Biochemist: What is the target, and where does the binder sit?

Structural biologist: It is a DUF3284 domain-containing protein from Pasteurella, possibly just one domain of it. The binder, a nanobody, occupies a site built mainly from helices and strands. All structures and binding effects here are computed predictions, not laboratory measurements.

Biochemist: The target sequence is MQADYYLSVSPQQLHHFLIQNFCKEMGVQAVTSGQEFTQKIGKKEQQSYRVIVKNCQQYDRFTLEYHTNLGINIVDYHITPQQNGVNVHYSEEYHTDKFLYKTNYWLVGSLWQWFFLRKKRRLFKQIEQYILQEQK

The starting nanobody, numbered sequentially along its chain rather than by an antibody scheme, is QVQLVESGGGLVQAGGTLKLSCAASGSISDFLTMAWYRQAPGKQRELVASITSAGSTNYADSVKGRFTISKDNAENTLYLRMNSLKPEDTAVYYCKADRFSPLRDYEYWGQGTQVTVSS

What touches what?

Structural biologist: In CDR3, F100, P102 and L103 rest on largely hydrophobic target residues, including F17, F22 and Y77, while S101 hydrogen-bonds to target E25. L32 in CDR1 and S53 in CDR2 both meet target Y130. Each mutant is compared with the parent, the best design so far.

Biochemist: What does T33I/D105R do?

Structural biologist: It is predicted to destabilize the complex severely, and no reliable pose emerges. T33 in CDR1 only grazes target Q126, but D105 in CDR3 forms a salt bridge with target K120. Arginine there would face a like charge, a plausible cause, though neither mutation is tested alone.

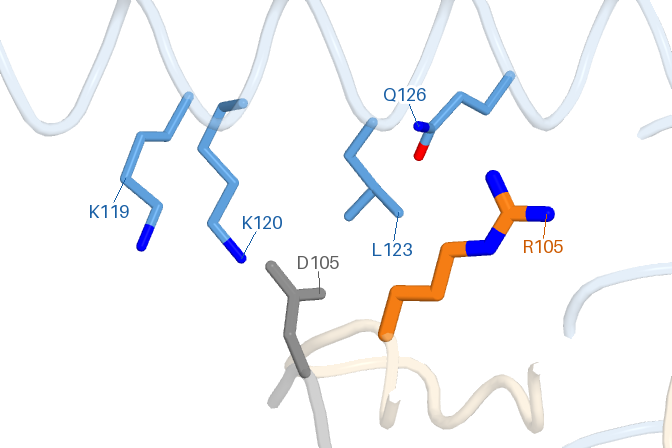
D105R near target K119, K120, L123 and Q126, with the old side chain gray, the new one orange and target residues blue. Throughout, dashed lines are the polar contacts of just the one model drawn; the text follows the consensus of the predictions, so the two can differ.

Biochemist: And F100Y/L103N, in CDR3?

Structural biologist: Predicted affinity decreases sharply, with no trustworthy pose. F100 nestles among target F17, L18, L123 and I127, and L103 lies against target F22, V51, L64 and Y66. Both mutations put polar groups into greasy surroundings, where they would probably shed water without finding partners.

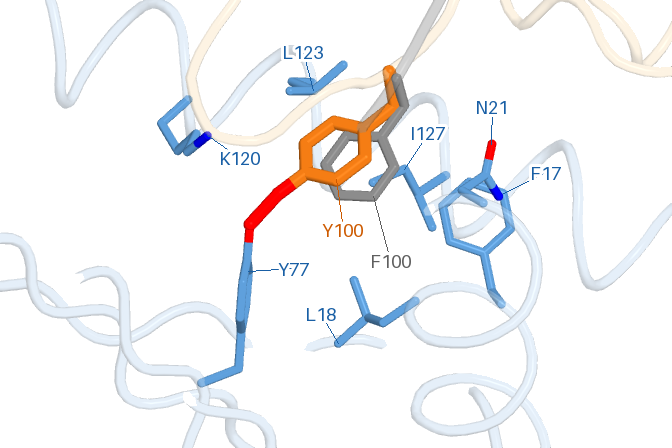
F100Y with target F17, L18, N21, Y77 and I127.

Biochemist: How about L32Y/T33R, in CDR1?

Structural biologist: That outperforms the parent in silico and replaces it. L32 touches target L123, Q126, I127 and Y130; the tyrosine keeps the last two and reaches F17, perhaps benefiting from aromatic neighbors. R33, like the threonine, just brushes target Q126. The pose also shifts: binder T52 gains contacts with target Y130, Q133 and E134, while binder D30 loses its salt bridge to target K24. The gain may owe something to that repositioning.

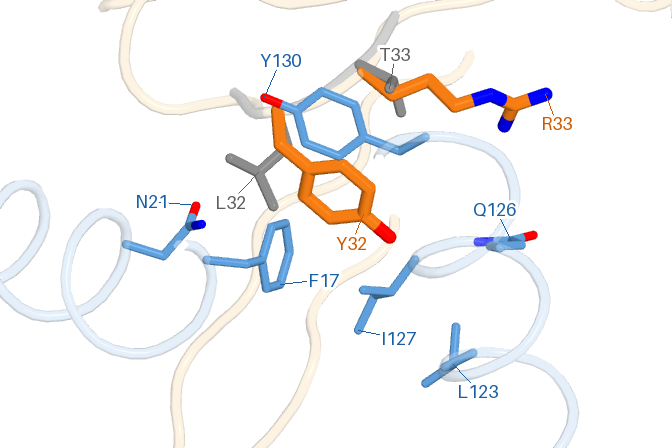
L32Y/T33R with target F17, Q126, I127 and Y130, the old binder laid onto the new pose.

Biochemist: What about S29D/S101G/P102I/E107G?

Structural biologist: It scores far below the parent and cannot be placed with confidence. S29 in CDR1 hardly meets the target. In CDR3, the mutations remove the S101 hydroxyl that bonds to target E25, the P102 ring against target F22 and L64, and the E107 charge paired with target R122. Gaining two glycines and losing a proline could also loosen the loop.

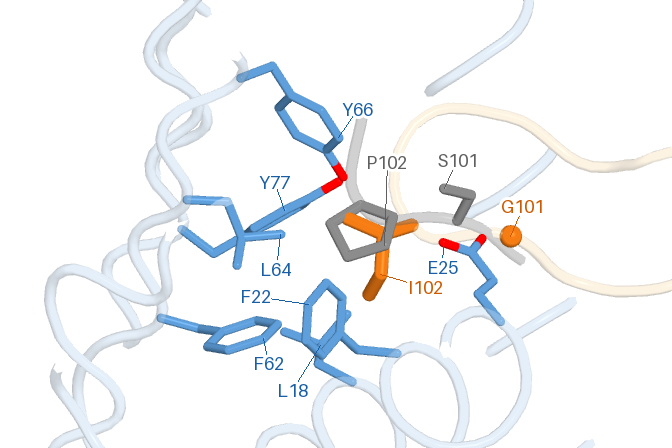
P102I/S101G with target F22, E25, L64 and Y77.

Biochemist: And D30R/A54S/S56V?

Structural biologist: Predicted affinity increases, making this the new parent. In CDR2, A54 only skims target E134, whereas serine's hydroxyl hydrogen-bonds to it. V56 keeps the serine's packing and backbone bond with target Q133, and position 30 has no stable contact either way. Binder S50 also gains bonds to target Q133, and binder R33 to target Q129, though binder S53 loses one to target Y130. A richer polar network along this helix is a reasonable explanation.

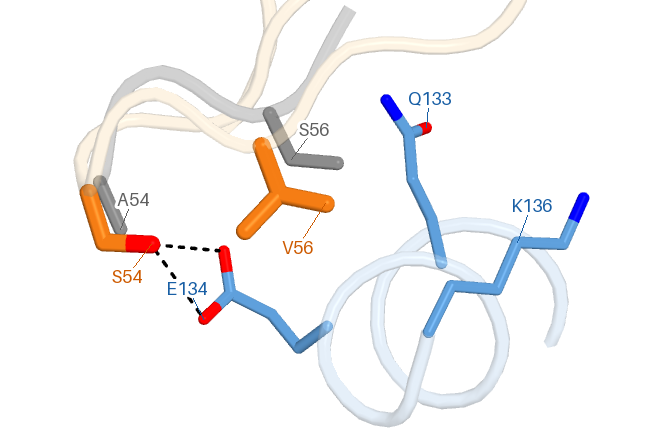
S56V/A54S with target Q133, E134 and K136.

Biochemist: What happens with V56S/P102V/R104F?

Structural biologist: It underperforms in silico, so the parent stays. S56 still bonds to target Q133. V102, however, moves from target F22, F62 and L64 to Y66 and V75, losing the backbone hydrogen bond to target Y77. F104 trades the arginine's salt bridge with target E92 for packing on target I41 and Y49. Binder S101 and D105 lose their polar partners too, suggesting that CDR3 sits less well.

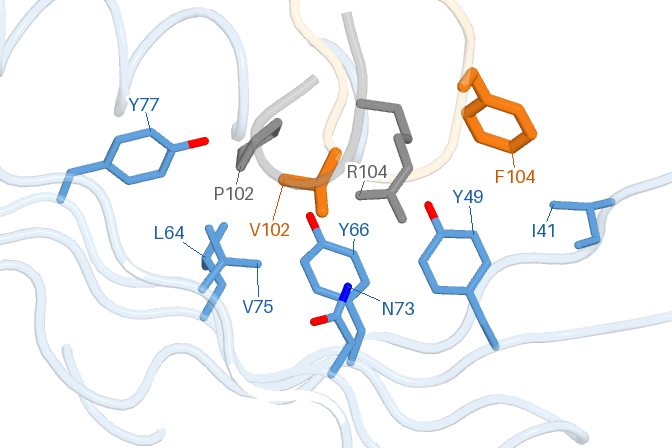
P102V/R104F with target I41, Y49, Y66, V75 and Y77.

Biochemist: And R104F/D105P/Y106R/E107F, all in CDR3?

Structural biologist: This is predicted to stabilize the complex, and all four are carried forward. Salt bridges to target E92, K120 and R122 disappear. Instead, F104 lies against target Y66, P105 retains contact with target L123, and F107 covers target L123 and Q126. Position 106 makes no lasting contact before or after. Binder F100 regains target L123, and binder K96 no longer sits near the like charge of target R122. Nonpolar packing may be worth more here than the ion pairs.

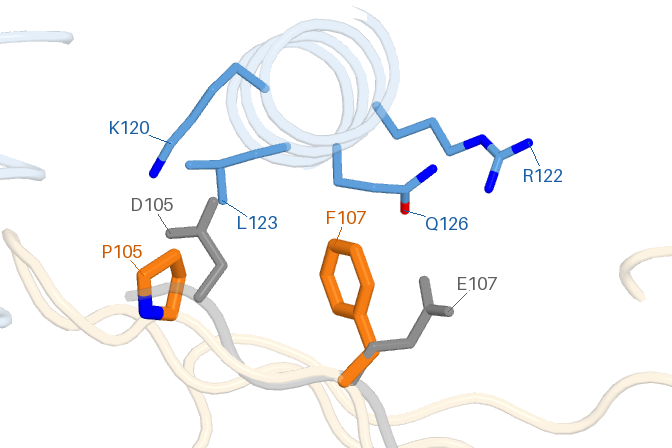
E107F/D105P with target K120, R122, L123 and Q126.

Biochemist: How does T52D/F100Y/F104I fare?

Structural biologist: Predicted affinity drops steeply, and the pose is uncertain. T52 hydrogen-bonds to target E134, which aspartate would tend to repel. F100Y again adds a hydroxyl to a mostly hydrophobic pocket, and F104I removes the ring lying on target Y66. Any of them could contribute.

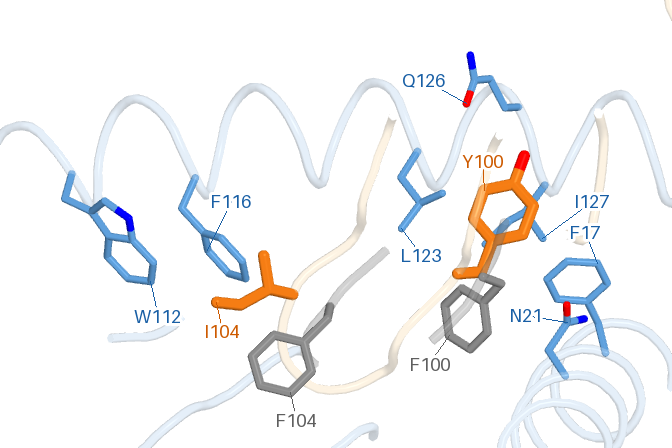
F100Y/F104I with target F17, W112, F116 and L123.

Biochemist: What of R33E/V56S/P102V/F107D?

Structural biologist: It falls far below the parent in silico, without a dependable pose. In the parent, R33 bonds to target Q126 and lies along Y130, V56 rests on target Q133, P102 on target F22 and L64, and F107 on target L123. Glutamate and aspartate are probably poor substitutes for that packing, but the blame cannot be divided.

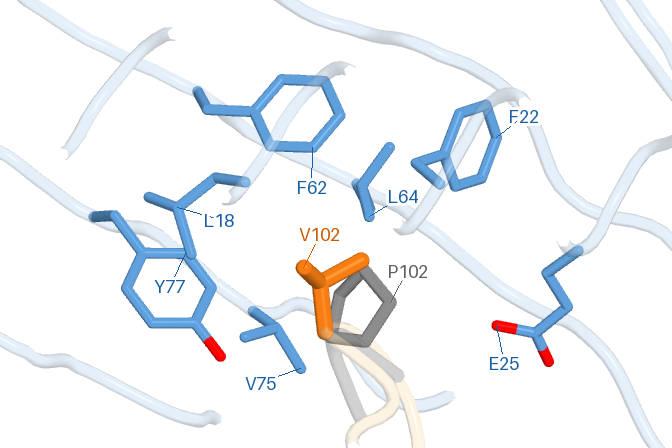
P102V with target F22, F62, L64 and Y77.

Biochemist: And R30D/R33E/V56S/P102V?

Structural biologist: Again the mutant is predicted to destabilize the complex greatly, with no credible pose. R30 has no regular target partner to lose. F107 is intact this time, so the previous result need not depend on it, and suspicion falls on the three shared mutations.

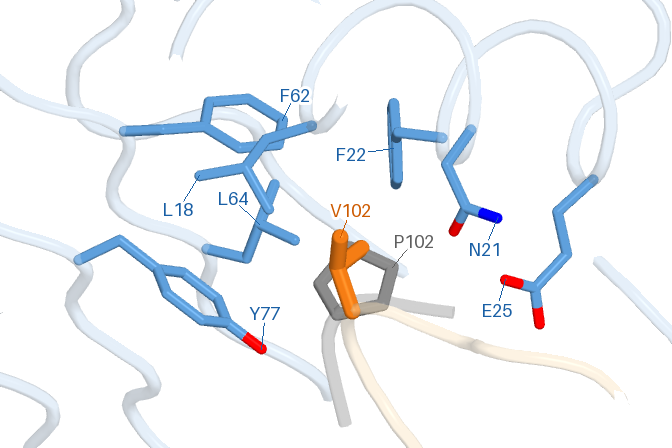
P102V with target L18, F22, L64 and Y77.

Biochemist: What about S29T/Y32I/S101Y/P105N?

Structural biologist: It scores well below the parent, a large loss. T29 still grazes target K24, I32 still meets target F17 and Y130, and N105 still touches target L123. The bulky Y101 gives up serine's hydrogen bond to target E25, and binder P102 loses target F22. That may unseat CDR3, though these modest contact changes hardly explain the size of the drop.

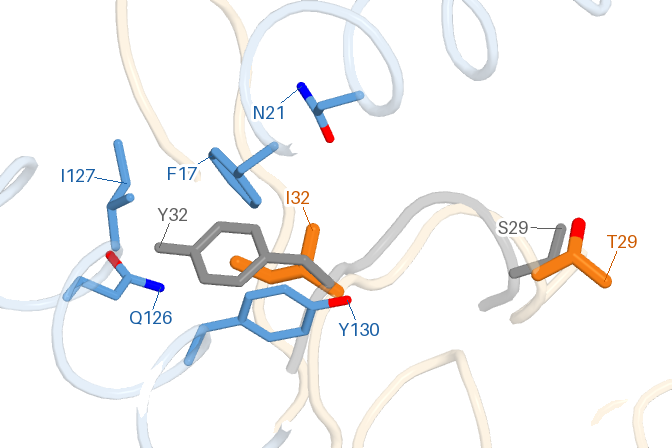
Y32I/S29T with target F17, N21, I127 and Y130.

Biochemist: And Y32L/R33G/V56S/F107E?

Structural biologist: Predicted affinity decreases greatly. L32 actually touches more target residues than the tyrosine, and S56 keeps bonding to target Q133. G33 offers a backbone bond to target Y130 but loses arginine's packing there and its bond to Q126. E107 swaps packing on target L123 for a salt bridge with target R122. Binder F100 also loses target F17, and binder S101 loses target E25, so the new polar contacts apparently fail to compensate.

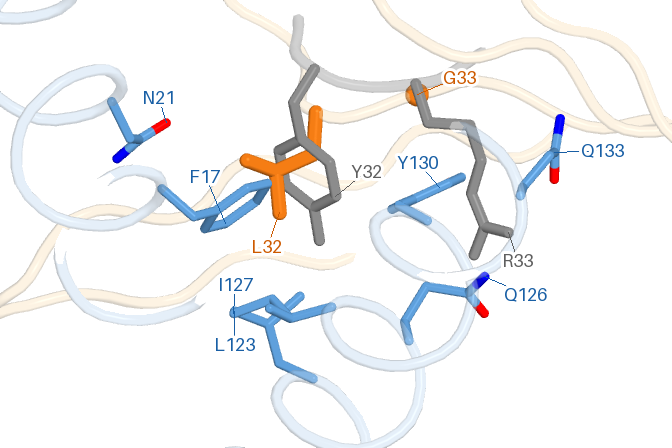
Y32L/R33G with target F17, Q126, I127 and Y130.

Biochemist: How about Y32L/T52Q/S53L/S54T?

Structural biologist: It underperforms heavily in silico and yields no convincing pose. Y32L removes a ring from target F17 and Y130. T52 and S54 both hydrogen-bond to target E134, while S53 touches the target only lightly. Enlarging all three may crowd CDR2 against the helix.

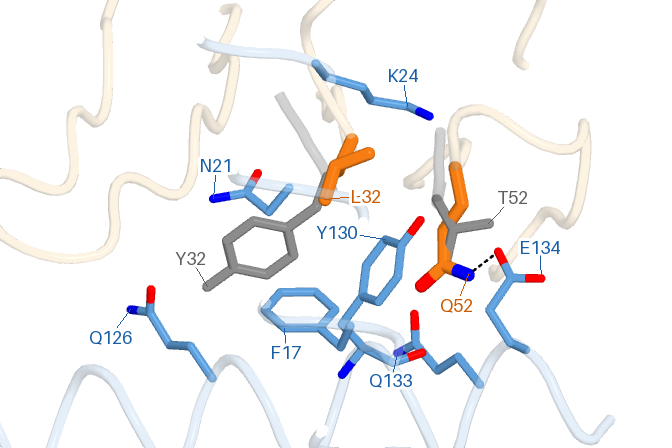
Y32L/T52Q with target F17, Y130, Q133 and E134.

Biochemist: And I51L/F100P/S101K?

Structural biologist: A large destabilization of the complex is predicted, with the pose unresolved. I51 in CDR2 scarcely reaches target Q133. Proline cannot fill the space F100 occupies among target F17, L18 and Y77, and it constrains the backbone. Lysine could in principle pair with target E25, as S101 does by hydrogen bonding, but there is no sign of a rescue.

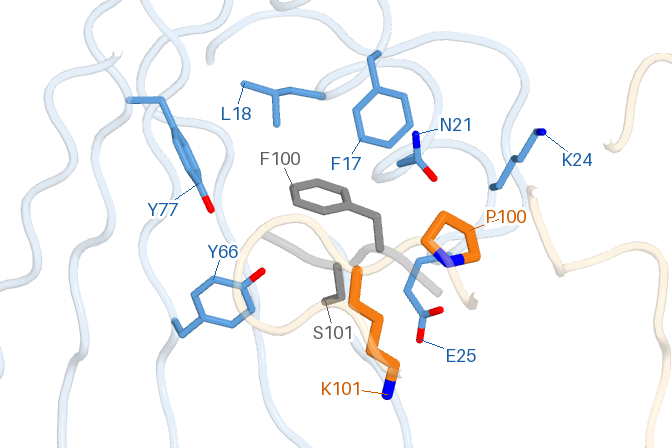
F100P/S101K with target F17, L18, E25 and Y77.

Biochemist: What does V56S/P102V/L103I/F107D give?

Structural biologist: A mutant that scores far below the parent. S56 holds on to target Q133, but V102 loses target F22 and, again, the backbone bond to Y77. I103 keeps target Y66 while exchanging N73 and E92 for Y49. D107 pairs with target R122 and bonds to Q126, yet leaves L123. Proline's ring may be what positions the backbone, and an ion pair again seems insufficient.

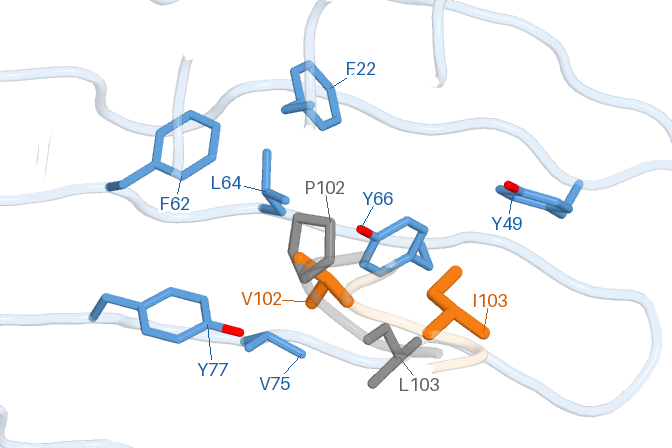
P102V/L103I with target F22, Y49, L64, Y66 and Y77.

Biochemist: And Y32L/R33E/V56S/F107E?

Structural biologist: Predicted affinity falls a long way, and the pose shifts. L32 loses target F17, while E33 leaves target Q126 and Y130 for a salt bridge with R122. S56 and E107 have no persistent contacts, binder S50 loses target Q133, and binder T52 loses target Y130. The new charge pair may draw the nanobody away from its CDR2 contacts.

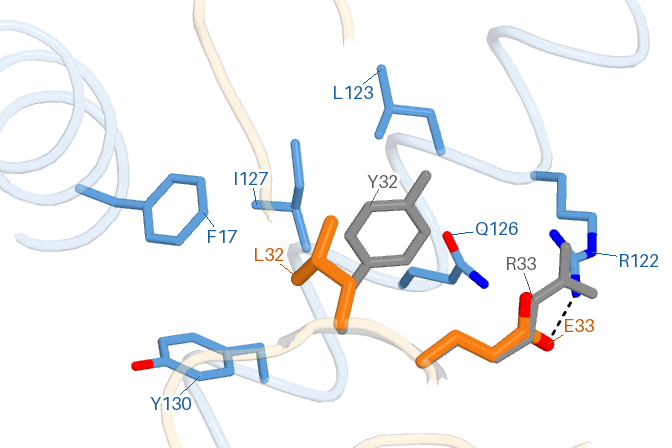
Y32L/R33E with target F17, R122, Q126 and Y130, the old binder laid onto the new pose.

Biochemist: What about R33E/S53N/P102V?

Structural biologist: It strongly underperforms the parent in silico, with no reliable pose. S53 has little contact to lose, so the likelier causes are losing R33 from target Q126 and Y130, or P102 from target F22 and L64. V56 is retained here, so V56S is not needed for such a drop.

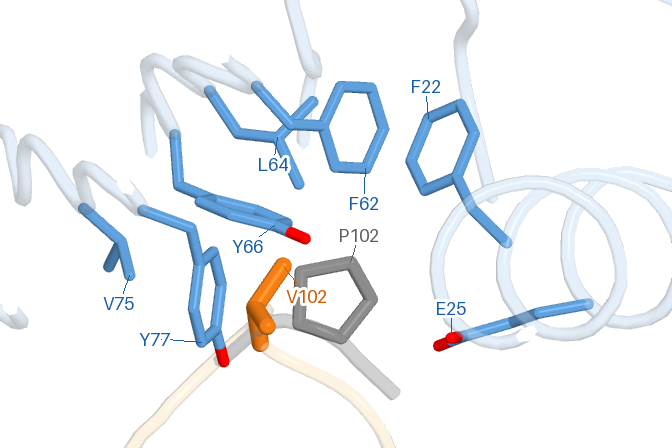
P102V with target F22, L64, Y66 and Y77.

Biochemist: Which design is best overall?

Structural biologist: The one combining L32Y/T33R, D30R/A54S/S56V and R104F/D105P/Y106R/E107F. It scores far above the start, with a confidently predicted interface. Its sequence is QVQLVESGGGLVQAGGTLKLSCAASGSISRFYRMAWYRQAPGKQRELVASITSSGVTNYADSVKGRFTISKDNAENTLYLRMNSLKPEDTAVYYCKADRFSPLFPRFYWGQGTQVTVSS

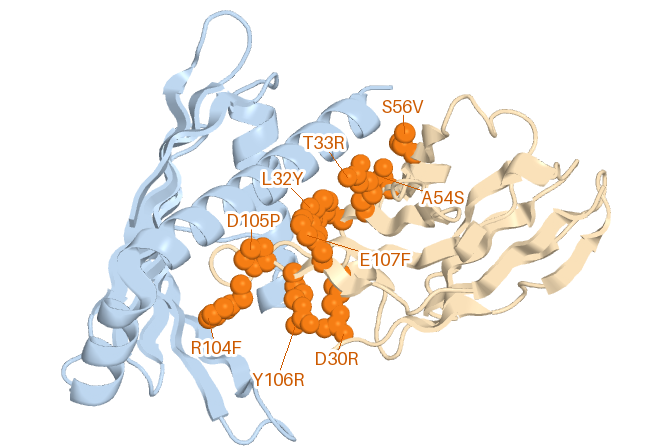
The whole final complex, target pale blue and binder pale orange, with side chains that differ from the start as orange spheres.

Biochemist: So what does this target want from a binder?

Structural biologist: Every mutant changes several positions, so individual preferences are inferences. The predictions favor a largely hydrophobic CDR3: phenylalanine at 100 among target F17, L18 and I127, a small hydroxyl at 101 for target E25, proline at 102 beside target F22 and Y77, and leucine at 103 against target Y66. They also favor F104, P105 and F107 together, covering target Y66 and L123.

In CDR1, they favor Y32 and R33 against target Y130. In CDR2, they favor small hydroxyl side chains at 50, 52 and 54 for target Q133 and E134, with V56 resting alongside.

The changes to avoid, according to the predictions, are replacing F100, S101 or P102, making 103 polar, enlarging the small residues at 52 to 54 together, putting an acid at 33 or 52, and trading the ring at 107 for a salt bridge.